# An antibody Fv against a MoaD/ThiS family protein

The target is a MoaD/ThiS family protein from a Bacillota bacterium.

Target sequence: MARIVLHLTLRKHAEEKEIELSLQEPMPLLGFLASRQIPADQVGLVVRNGRWEDKNTCLIHNDDRIELFPFLQGG

Starting Fv, numbered sequentially along each chain: VH: QVQLQQSGAELVKPGASVKLSCKASGYNILYGFMQWVKQRPGQGLEWIGEILAIVDRVNYNQKFKGKATLTVDTSSSTAYMQLSSLTSEDSAVYYCANQIKPIYYWGQGTTLTVSS VL: DVVMTQTPLSLPVSLGDQASISCRSSQSVRDSNGNNRLHWYLQKPGQSPKLLIYKASNRASGVPDRFSGSGSGTDFTLKISRVEAEDLGVYFCSQDYTLPITFGGGTKLEIK

Predicted starting complex, target first:
Amino acid sequence: MARIVLHLTLRKHAEEKEIELSLQEPMPLLGFLASRQIPADQVGLVVRNGRWEDKNTCLIHNDDRIELFPFLQGG
Amino acid sequence: QVQLQQSGAELVKPGASVKLSCKASGYNILYGFMQWVKQRPGQGLEWIGEILAIVDRVNYNQKFKGKATLTVDTSSSTAYMQLSSLTSEDSAVYYCANQIKPIYYWGQGTTLTVSS
Amino acid sequence: DVVMTQTPLSLPVSLGDQASISCRSSQSVRDSNGNNRLHWYLQKPGQSPKLLIYKASNRASGVPDRFSGSGSGTDFTLKISRVEAEDLGVYFCSQDYTLPITFGGGTKLEIK
């Protein structure tokens, strides 16, 4: 199962601390955000399996842990 | 212009502690991992650890656990590395570096000399 | 830990020569998104390392096009098509695929 963790103000887009996905094929992160009605421009930092990842090219694999952080004002 | 400005050279005695600083400008220090790297003369580069300031998450190289402590003061945009129980093996140049998509920036280095 | 092995350790050249530096990792540093998490740095005497190439083949901003990177998985190459005096120094490869981040031992590019 893939695990998507919404941090800080992004948590308003989900009731669970972690969203679990069962994926048969890799899914683009932008597609996931759209499916959950999470505005992509609110996501400032993506950490995939403990490493920085490009939001626009990120693919979610079934065993991934993806952490999403918002943009913070002034930064 | 992204810039990492490190604190000046340090001369310290064995057994002491020292706190090195790395001031970030031109970007928000909360975004990206701030890395710390050791370089001794005639030896390669060794990764000490990293801090992701937005969640105060620190990953240490096991070799440096107990030796190094990484922190960030977001209000001053400054990362810190404290080195404890200093020995001559800790004499080196220490770099901070930040990974920001797609660019990696390094500070100018801080020379630490541990001498009796 | 992923061991990064650079060859040669010293590379004497004449100005205008082509230079080629090899970096080999003890395991693949290509992630499941297809990124080769292998980077090249140049450290000139008395200076900090500076990024040349990121993710195996992408030139950093301001890096001349005479620098090129290639390779995938475990075997990587940095090439300099026409060496200039400003290119002299020590070249390091580094992987950030997995922790701890590790560096190659360096290759000193120097004039014959």

Every structure and effect described here comes from computer prediction, and no binding was measured.

## The VL loops and CDR-H2

Is predicted binding lost with VL R37M/D96W? Yes, it declines relative to the starting design, which remains the current lead. Arg37 in CDR-L1 forms a salt bridge with the target's Glu53 and a hydrogen bond to its Trp52 backbone, and methionine keeps neither. In CDR-L3, Trp96 only grazes target Arg51, as the aspartate does. The loss of arginine's polar contacts is the likelier cause, although the changes are not tested separately.

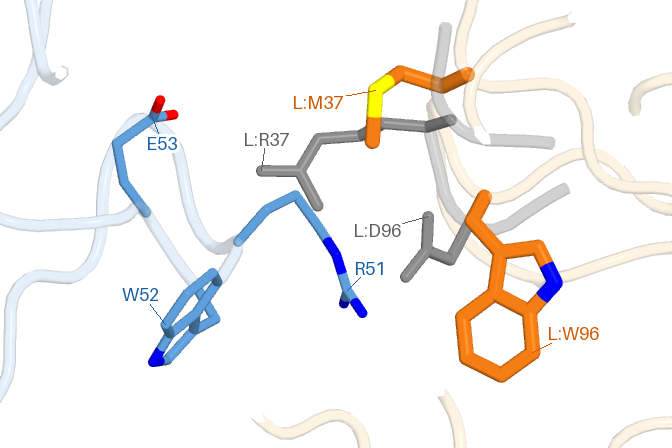
VL R37M/D96W near target Arg51, Trp52 and Glu53, with old side chains in gray, new ones in orange and target residues in blue. Only one of the repeated predictions is pictured each time, with dashes for its possible hydrogen bonds; some don't hold up in repeat predictions, and the text doesn't count them.

Does VH L52F give the target a stronger predicted partner? Yes, a stronger one, and it becomes the current lead. Leu52 in CDR-H2 hardly reaches the target's Leu45, Val47 and Phe69, whereas phenylalanine packs against them all. The larger, flat ring probably fills space over this hydrophobic patch that leucine leaves open.

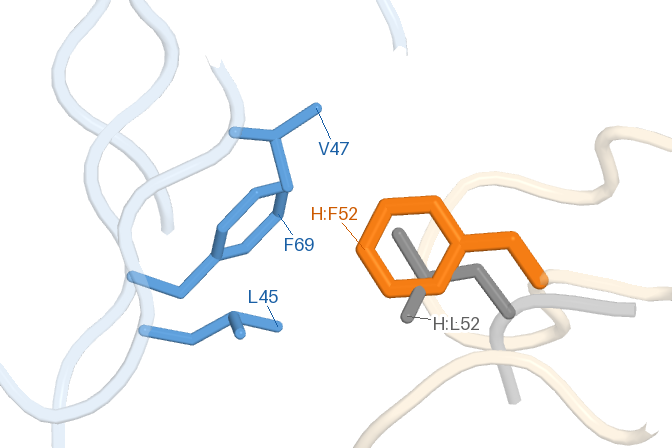
VH L52F with target Leu45, Val47 and Phe69.

Should the VH V55I variant bind worse than the current lead? Yes, it is predicted to be worse, and Val55 stays. Both side chains rest against target Phe69 from CDR-H2, so the extra carbon brings no new partner, while VH Tyr31 loses its packing with target Gly44. The added bulk may shift the fit, but the contacts offer no firm explanation.

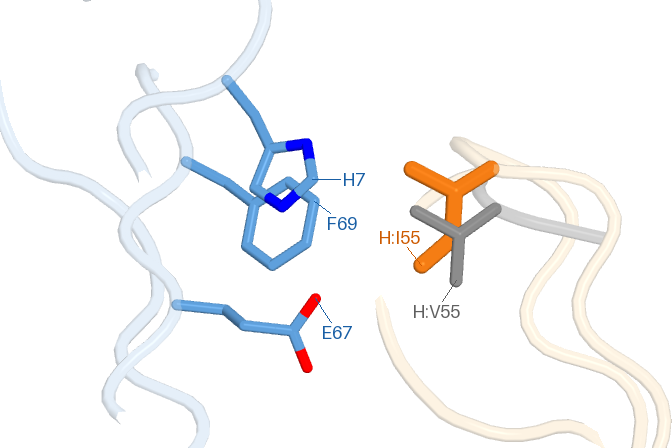
VH V55I with target His7, Glu67 and Phe69.

## CDR-H1 and CDR-L1

Does VH G26I help or hurt in the model? Neither, so it is not kept. Gly26 in CDR-H1 has no lasting contact with the target, and isoleucine merely brushes Gly74 in the target's tail. A hydrophobic side chain seems to find little to bury here.

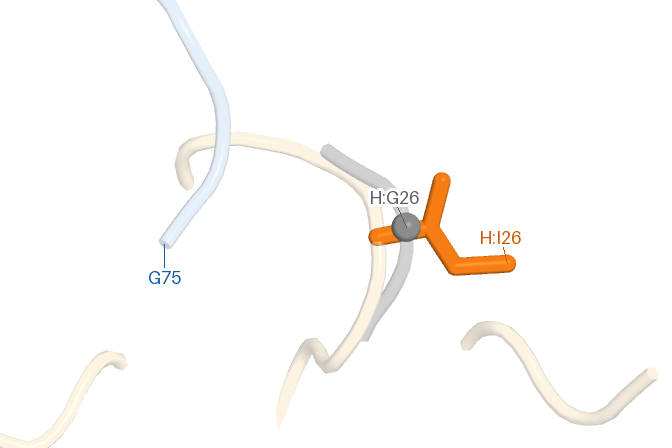
VH G26I near target Gly75.

Should I expect VL N33Q to leave binding intact, or change it? Expect a change for the worse, so Asn33 stays. This CDR-L1 asparagine hydrogen-bonds to the target's His61 and Leu59 backbone, and packs against Leu59. Glutamine keeps the Leu59 contacts and reaches target Arg48 and Glu53, but gives up the His61 bond. The shorter amide appears to fit this polar site better, even though the longer one touches more of it.

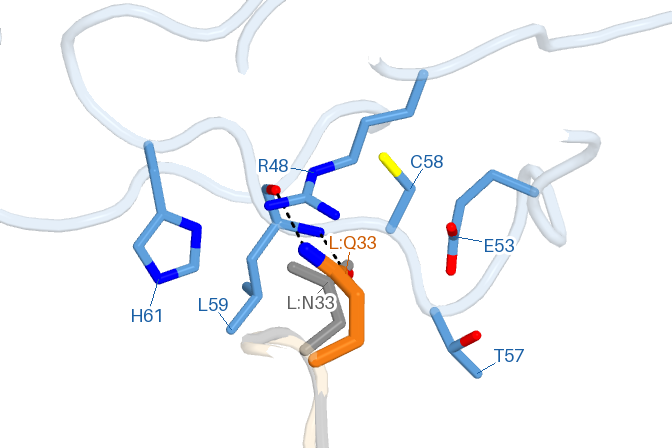
VL N33Q with target Arg48, Glu53, Leu59 and His61.

Is binding expected to suffer with VH R57H and VL R37D? Yes, it falls sharply, and the variant is dropped. In the current lead, VH Arg57 of CDR-H2 pairs with target Glu67, and VL Arg37 with target Glu53. The model cannot place the variant reliably, so its contacts are unknown. Histidine is shorter and mostly uncharged, and aspartate would bring a negative charge toward Glu53, so both changes could plausibly spoil the charge pairing.

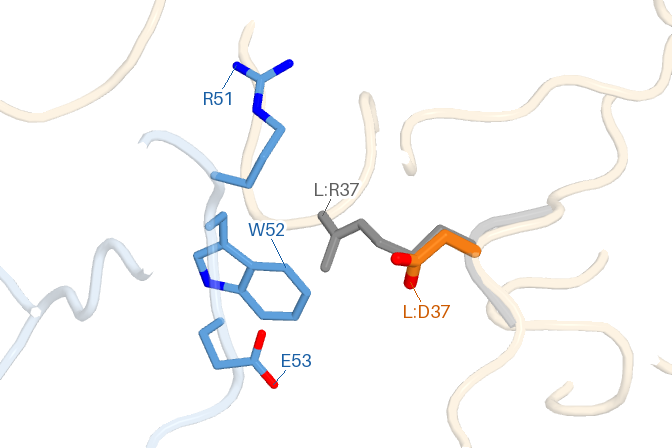
VL R37D near target Arg51, Trp52 and Glu53, with the variant laid onto the earlier design's pose.

Would VH Y31W make a stronger partner for the target? No, the prediction is an equivalent one, and Tyr31 stays. This CDR-H1 tyrosine packs against the target's Gly44, Leu45 and Leu72 and hydrogen-bonds to the Gly44 and Leu45 backbone. Tryptophan loses those bonds but extends the packing to target Pro70 and Phe71, which may be an even trade.

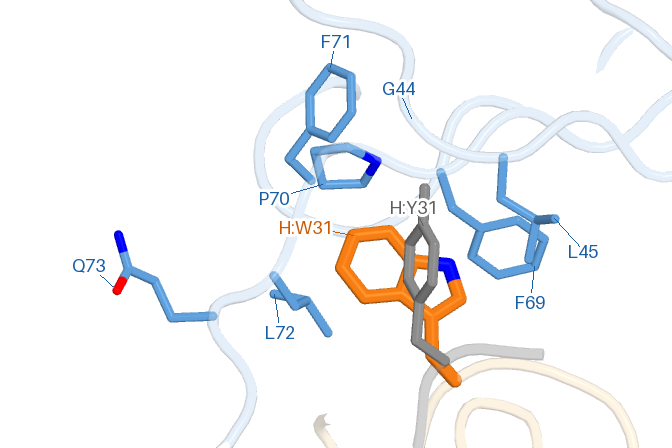
VH Y31W with target Gly44, Leu45, Pro70, Phe71 and Leu72.

Is the variant with VH Y27M and VL S32T predicted to bind worse? No, it should bind better, and both changes enter the current lead. In CDR-H1, Tyr27 has no stable target contact, while Met27 forms a main-chain hydrogen bond with the backbone of target Gly75. Neighbouring VH Asn28 gains packing on target Gln73. In CDR-L1, Thr32 keeps serine's hydrogen bonds to target Arg48 and His61, though not its packing on His61. The new contacts lie at the target's tail, but neither change can be credited alone.

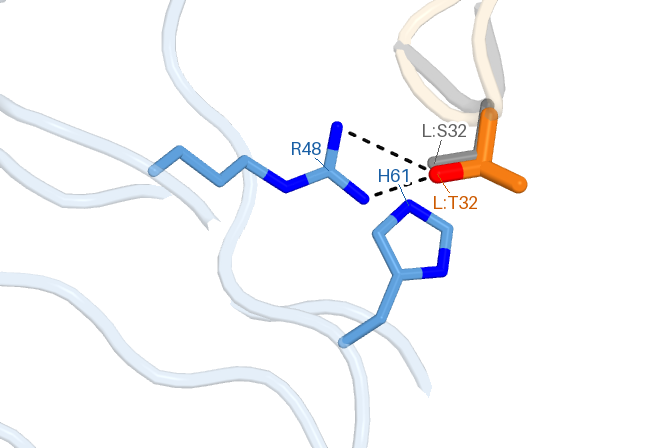
VL S32T with target Arg48 and His61.

Does VL T32R/N33D help or hurt predicted binding? It hurts, and is not carried forward. Arg32 forms salt bridges with the target's Asp63 and Asp64 but abandons threonine's hydrogen bonds to Arg48 and His61. Asp33 keeps the target Leu59 contacts and pairs with target Arg48, yet sits near the like charge of target Glu53. VL Asn35 also loses its bond to Glu53. The new salt bridges apparently do not make up for the disturbed hydrogen bonds and possible repulsion.

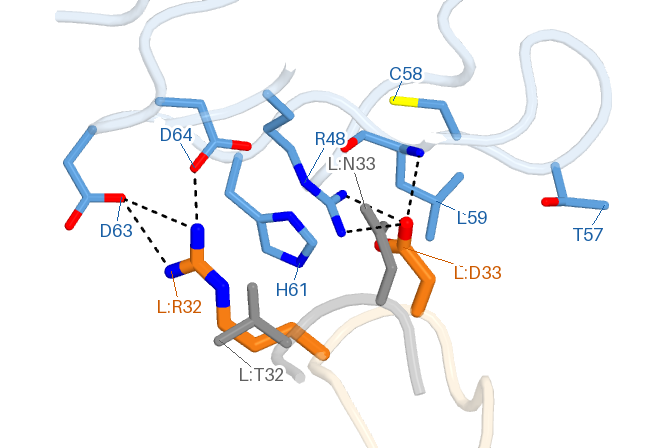
VL T32R/N33D with target Arg48, Leu59, His61, Asp63 and Asp64.

## The surfaces around target Leu45 and Trp52

Should VH Y31M with VL K55Q leave binding as it is? Yes, it is predicted to stay intact, and the current lead is unchanged. Met31 still packs on the target's Leu45 and Leu72, without tyrosine's hydrogen bonds to the target backbone. In CDR-L2, Lys55 lies against target Trp52, which glutamine only skims. VL Asn33 gains a bond to target Glu53, so either the lost contacts matter little or they are offset.

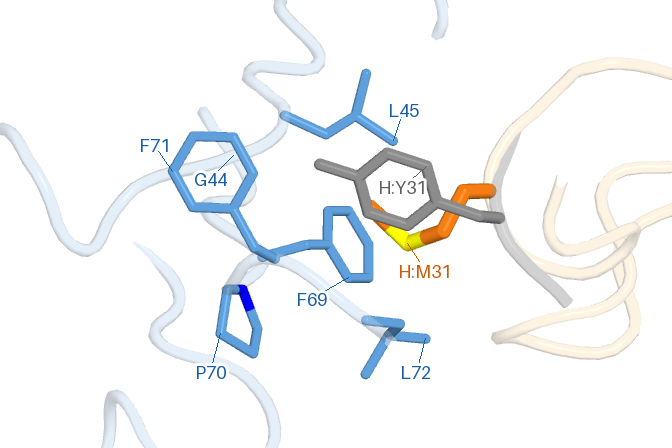
VH Y31M with target Gly44, Leu45, Phe71 and Leu72.

Is modelled binding lost with VH F52L and VL T32S? Yes, it drops steeply, so Phe52 and Thr32 stay. Both changes restore starting residues. Leucine makes only glancing contact with target Leu45 and Val47 and no longer reaches Phe69, while serine keeps the same hydrogen bonds as threonine. Since L52F helps on its own, losing the ring probably explains much of the drop, though serine may contribute.

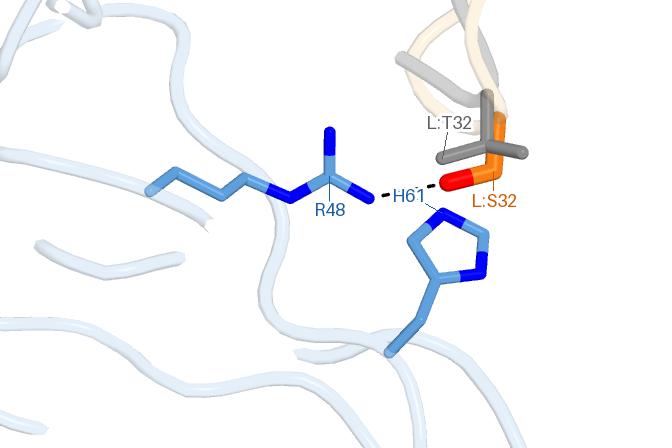
VL T32S with target Arg48 and His61.

Does VH Y31R/F33Y offer the target a stronger partner? No, a comparable one by prediction, and it is not adopted. Arg31 gives up tyrosine's packing and hydrogen bonds and just brushes target Leu72. Also in CDR-H1, Tyr33 exchanges phenylalanine's packing on target Val47 for a hydrogen bond to the target's Gly50 backbone. The contacts do not readily explain why so much lost packing costs so little.

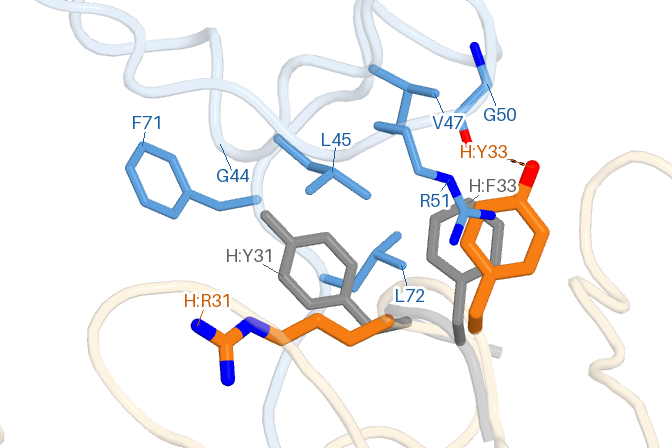
VH Y31R/F33Y with target Leu45, Val47, Gly50 and Leu72.

Should the variant with VH L30W and VL K55L bind worse than the current lead? Yes, the model rates it worse, and it is set aside. Trp30 in CDR-H1 packs on target Leu72, which leucine scarcely meets, and VL Leu55 lies against target Trp52 as lysine does. However, VH Met27 loses its bond to target Gly75, and VH Asn28 loses contact with target Leu72 and Gln73. The bulky ring may displace its loop neighbours, though removing lysine's charge could also matter.

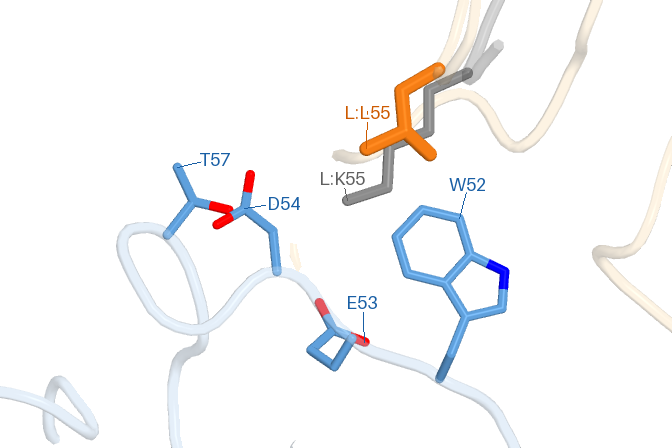
VL K55L with target Trp52, Glu53, Asp54 and Thr57.

Do VH M27H and VL R37L help or hurt? They are predicted to hurt badly, and neither is kept. His27 loses the backbone bond to target Gly75 and only grazes Gly74. Leu37 makes no lasting contact, giving up arginine's bonds to target Trp52 and Glu53, and VL Asn35 lets go of Glu53 too. Every variant that replaces VL Arg37 fares worse, which suggests a need for its long, positive side chain, although each also carries another change.

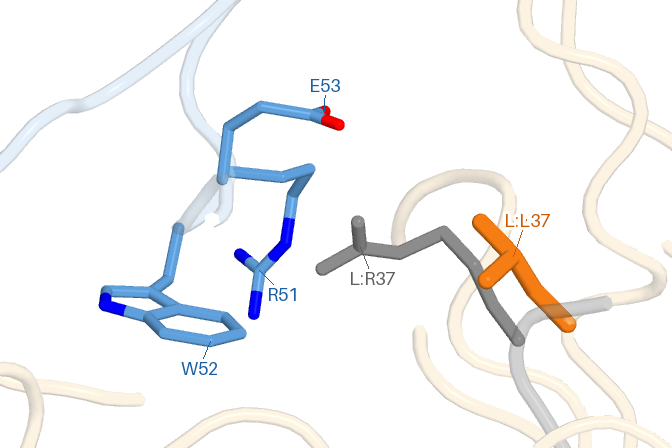
VL R37L near target Arg51, Trp52 and Glu53.

Should I expect VL D96E to alter binding? No, it should remain about the same, and Asp96 stays. In the current lead, this CDR-L3 aspartate hydrogen-bonds to target Trp52. The longer glutamate loses that bond and makes only slight contact with target Arg51, and VL Leu99 stops packing on Arg51. These contacts seem to contribute little.

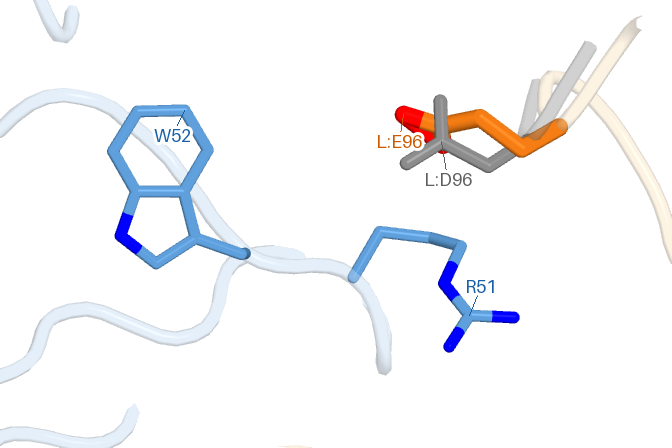
VL D96E with target Arg51 and Trp52.

## The surfaces around target Phe69 and Gly50

Is predicted binding lost with VH I54V/P102K? No, it improves, and both changes join the current lead. In CDR-H2, the smaller Val54 keeps isoleucine's packing on target Phe69 but not on Leu8. In CDR-H3, Lys102 rests against target Trp52, as proline does. VH Tyr31 gains packing on target Phe69 and Pro70, and VH Phe33 on target Gly50, while VH Met27 and Asn28 release target Gly75 and Gln73. The binder may settle better onto the target's strands at the expense of its tail, but neither change is isolated.

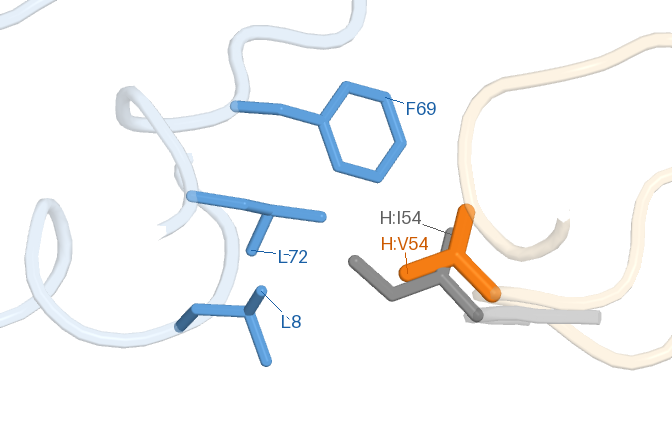
VH I54V with target Leu8, Phe69 and Leu72.

Does VH Y31L give the target a stronger partner? No, the modelled binding is equivalent, so Tyr31 remains. Leucine keeps the packing on target Leu45, Phe69 and Leu72, but loses both the packing and the backbone hydrogen bond at Pro70. Together with the other changes at this position, that suggests tyrosine's ring and hydroxyl are dispensable.

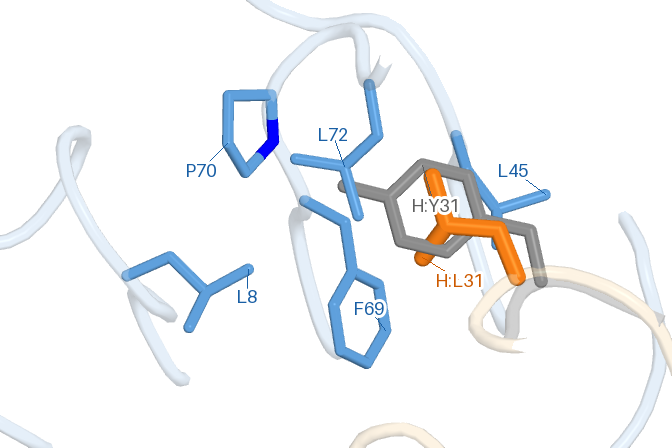
VH Y31L with target Leu45, Phe69, Pro70 and Leu72.

Is the variant with VH F33Y and VL K55G expected to bind worse? Yes, worse than the current lead, so it is dropped. Tyr33 again bonds to the target's Gly50 backbone and leaves Val47, while glycine removes lysine's light touch on target Trp52. VH Lys101 also loses packing on target Leu45, and VL Thr32 loses its contacts with target His61. F33Y appears earlier in a neutral variant, so glycine may be responsible, perhaps by loosening CDR-L2, but the different backgrounds leave this uncertain.

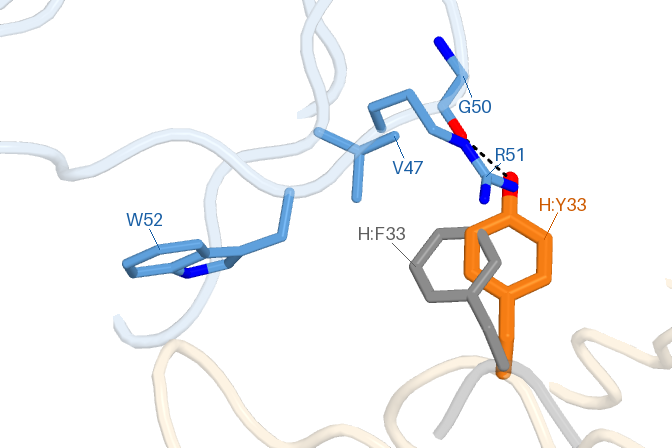
VH F33Y with target Val47, Gly50, Arg51 and Trp52.

## The whole interface

The best design carries VH Y27M/L52F/I54V/P102K and VL S32T. It is predicted to bind far better than the starting Fv, with a confidently modelled interface.

Final sequence: VH: QVQLQQSGAELVKPGASVKLSCKASGMNILYGFMQWVKQRPGQGLEWIGEIFAVVDRVNYNQKFKGKATLTVDTSSSTAYMQLSSLTSEDSAVYYCANQIKKIYYWGQGTTLTVSS VL: DVVMTQTPLSLPVSLGDQASISCRSSQSVRDTNGNNRLHWYLQKPGQSPKLLIYKASNRASGVPDRFSGSGSGTDFTLKISRVEAEDLGVYFCSQDYTLPITFGGGTKLEIK

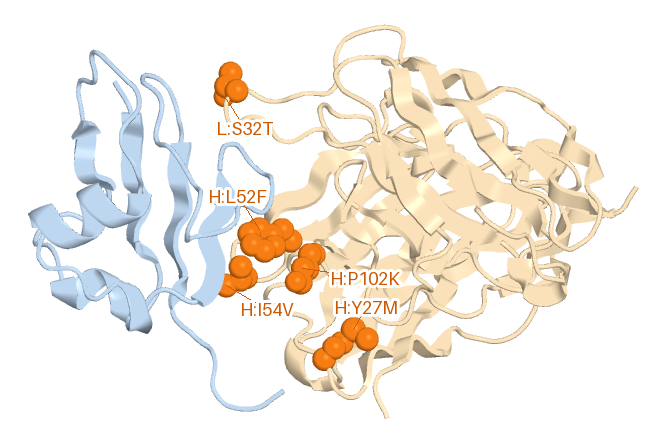
The final complex, with the target in pale blue, the binder in pale orange and side chains that differ from the start as orange spheres.

What does this target want from a binder? The predictions favor close hydrophobic packing over its Leu45, Val47 and Phe69. The clearest evidence is for an aromatic ring at VH 52, supported by compact valines at VH 54 and 55 and by Phe33. VH 31 lies on the same surface but tolerates varied side chains. VH Lys101 and Lys102 lie against target Trp52.

Around that patch, the predictions favor matched polar groups: VH Glu50 opposite target Arg51, VH Arg57 opposite target Glu67, and VL Arg37 by target Trp52 and Glu53. In the final model, Arg37 packs on target Arg51 and bonds to the Trp52 backbone, while VL Asn35 bonds to Glu53. Short, neutral hydrogen-bonding residues at VL 32 and 33 suit the target's Arg48, Leu59 and His61.

The predictions argue against shrinking VH Phe52, lengthening VH Val55 or VL Asn33 and, on the evidence of paired changes, replacing VL Arg37 or adding charges at VL 32 and 33. A new contact alone is a poor guide, since several variants gain one and still lose predicted binding.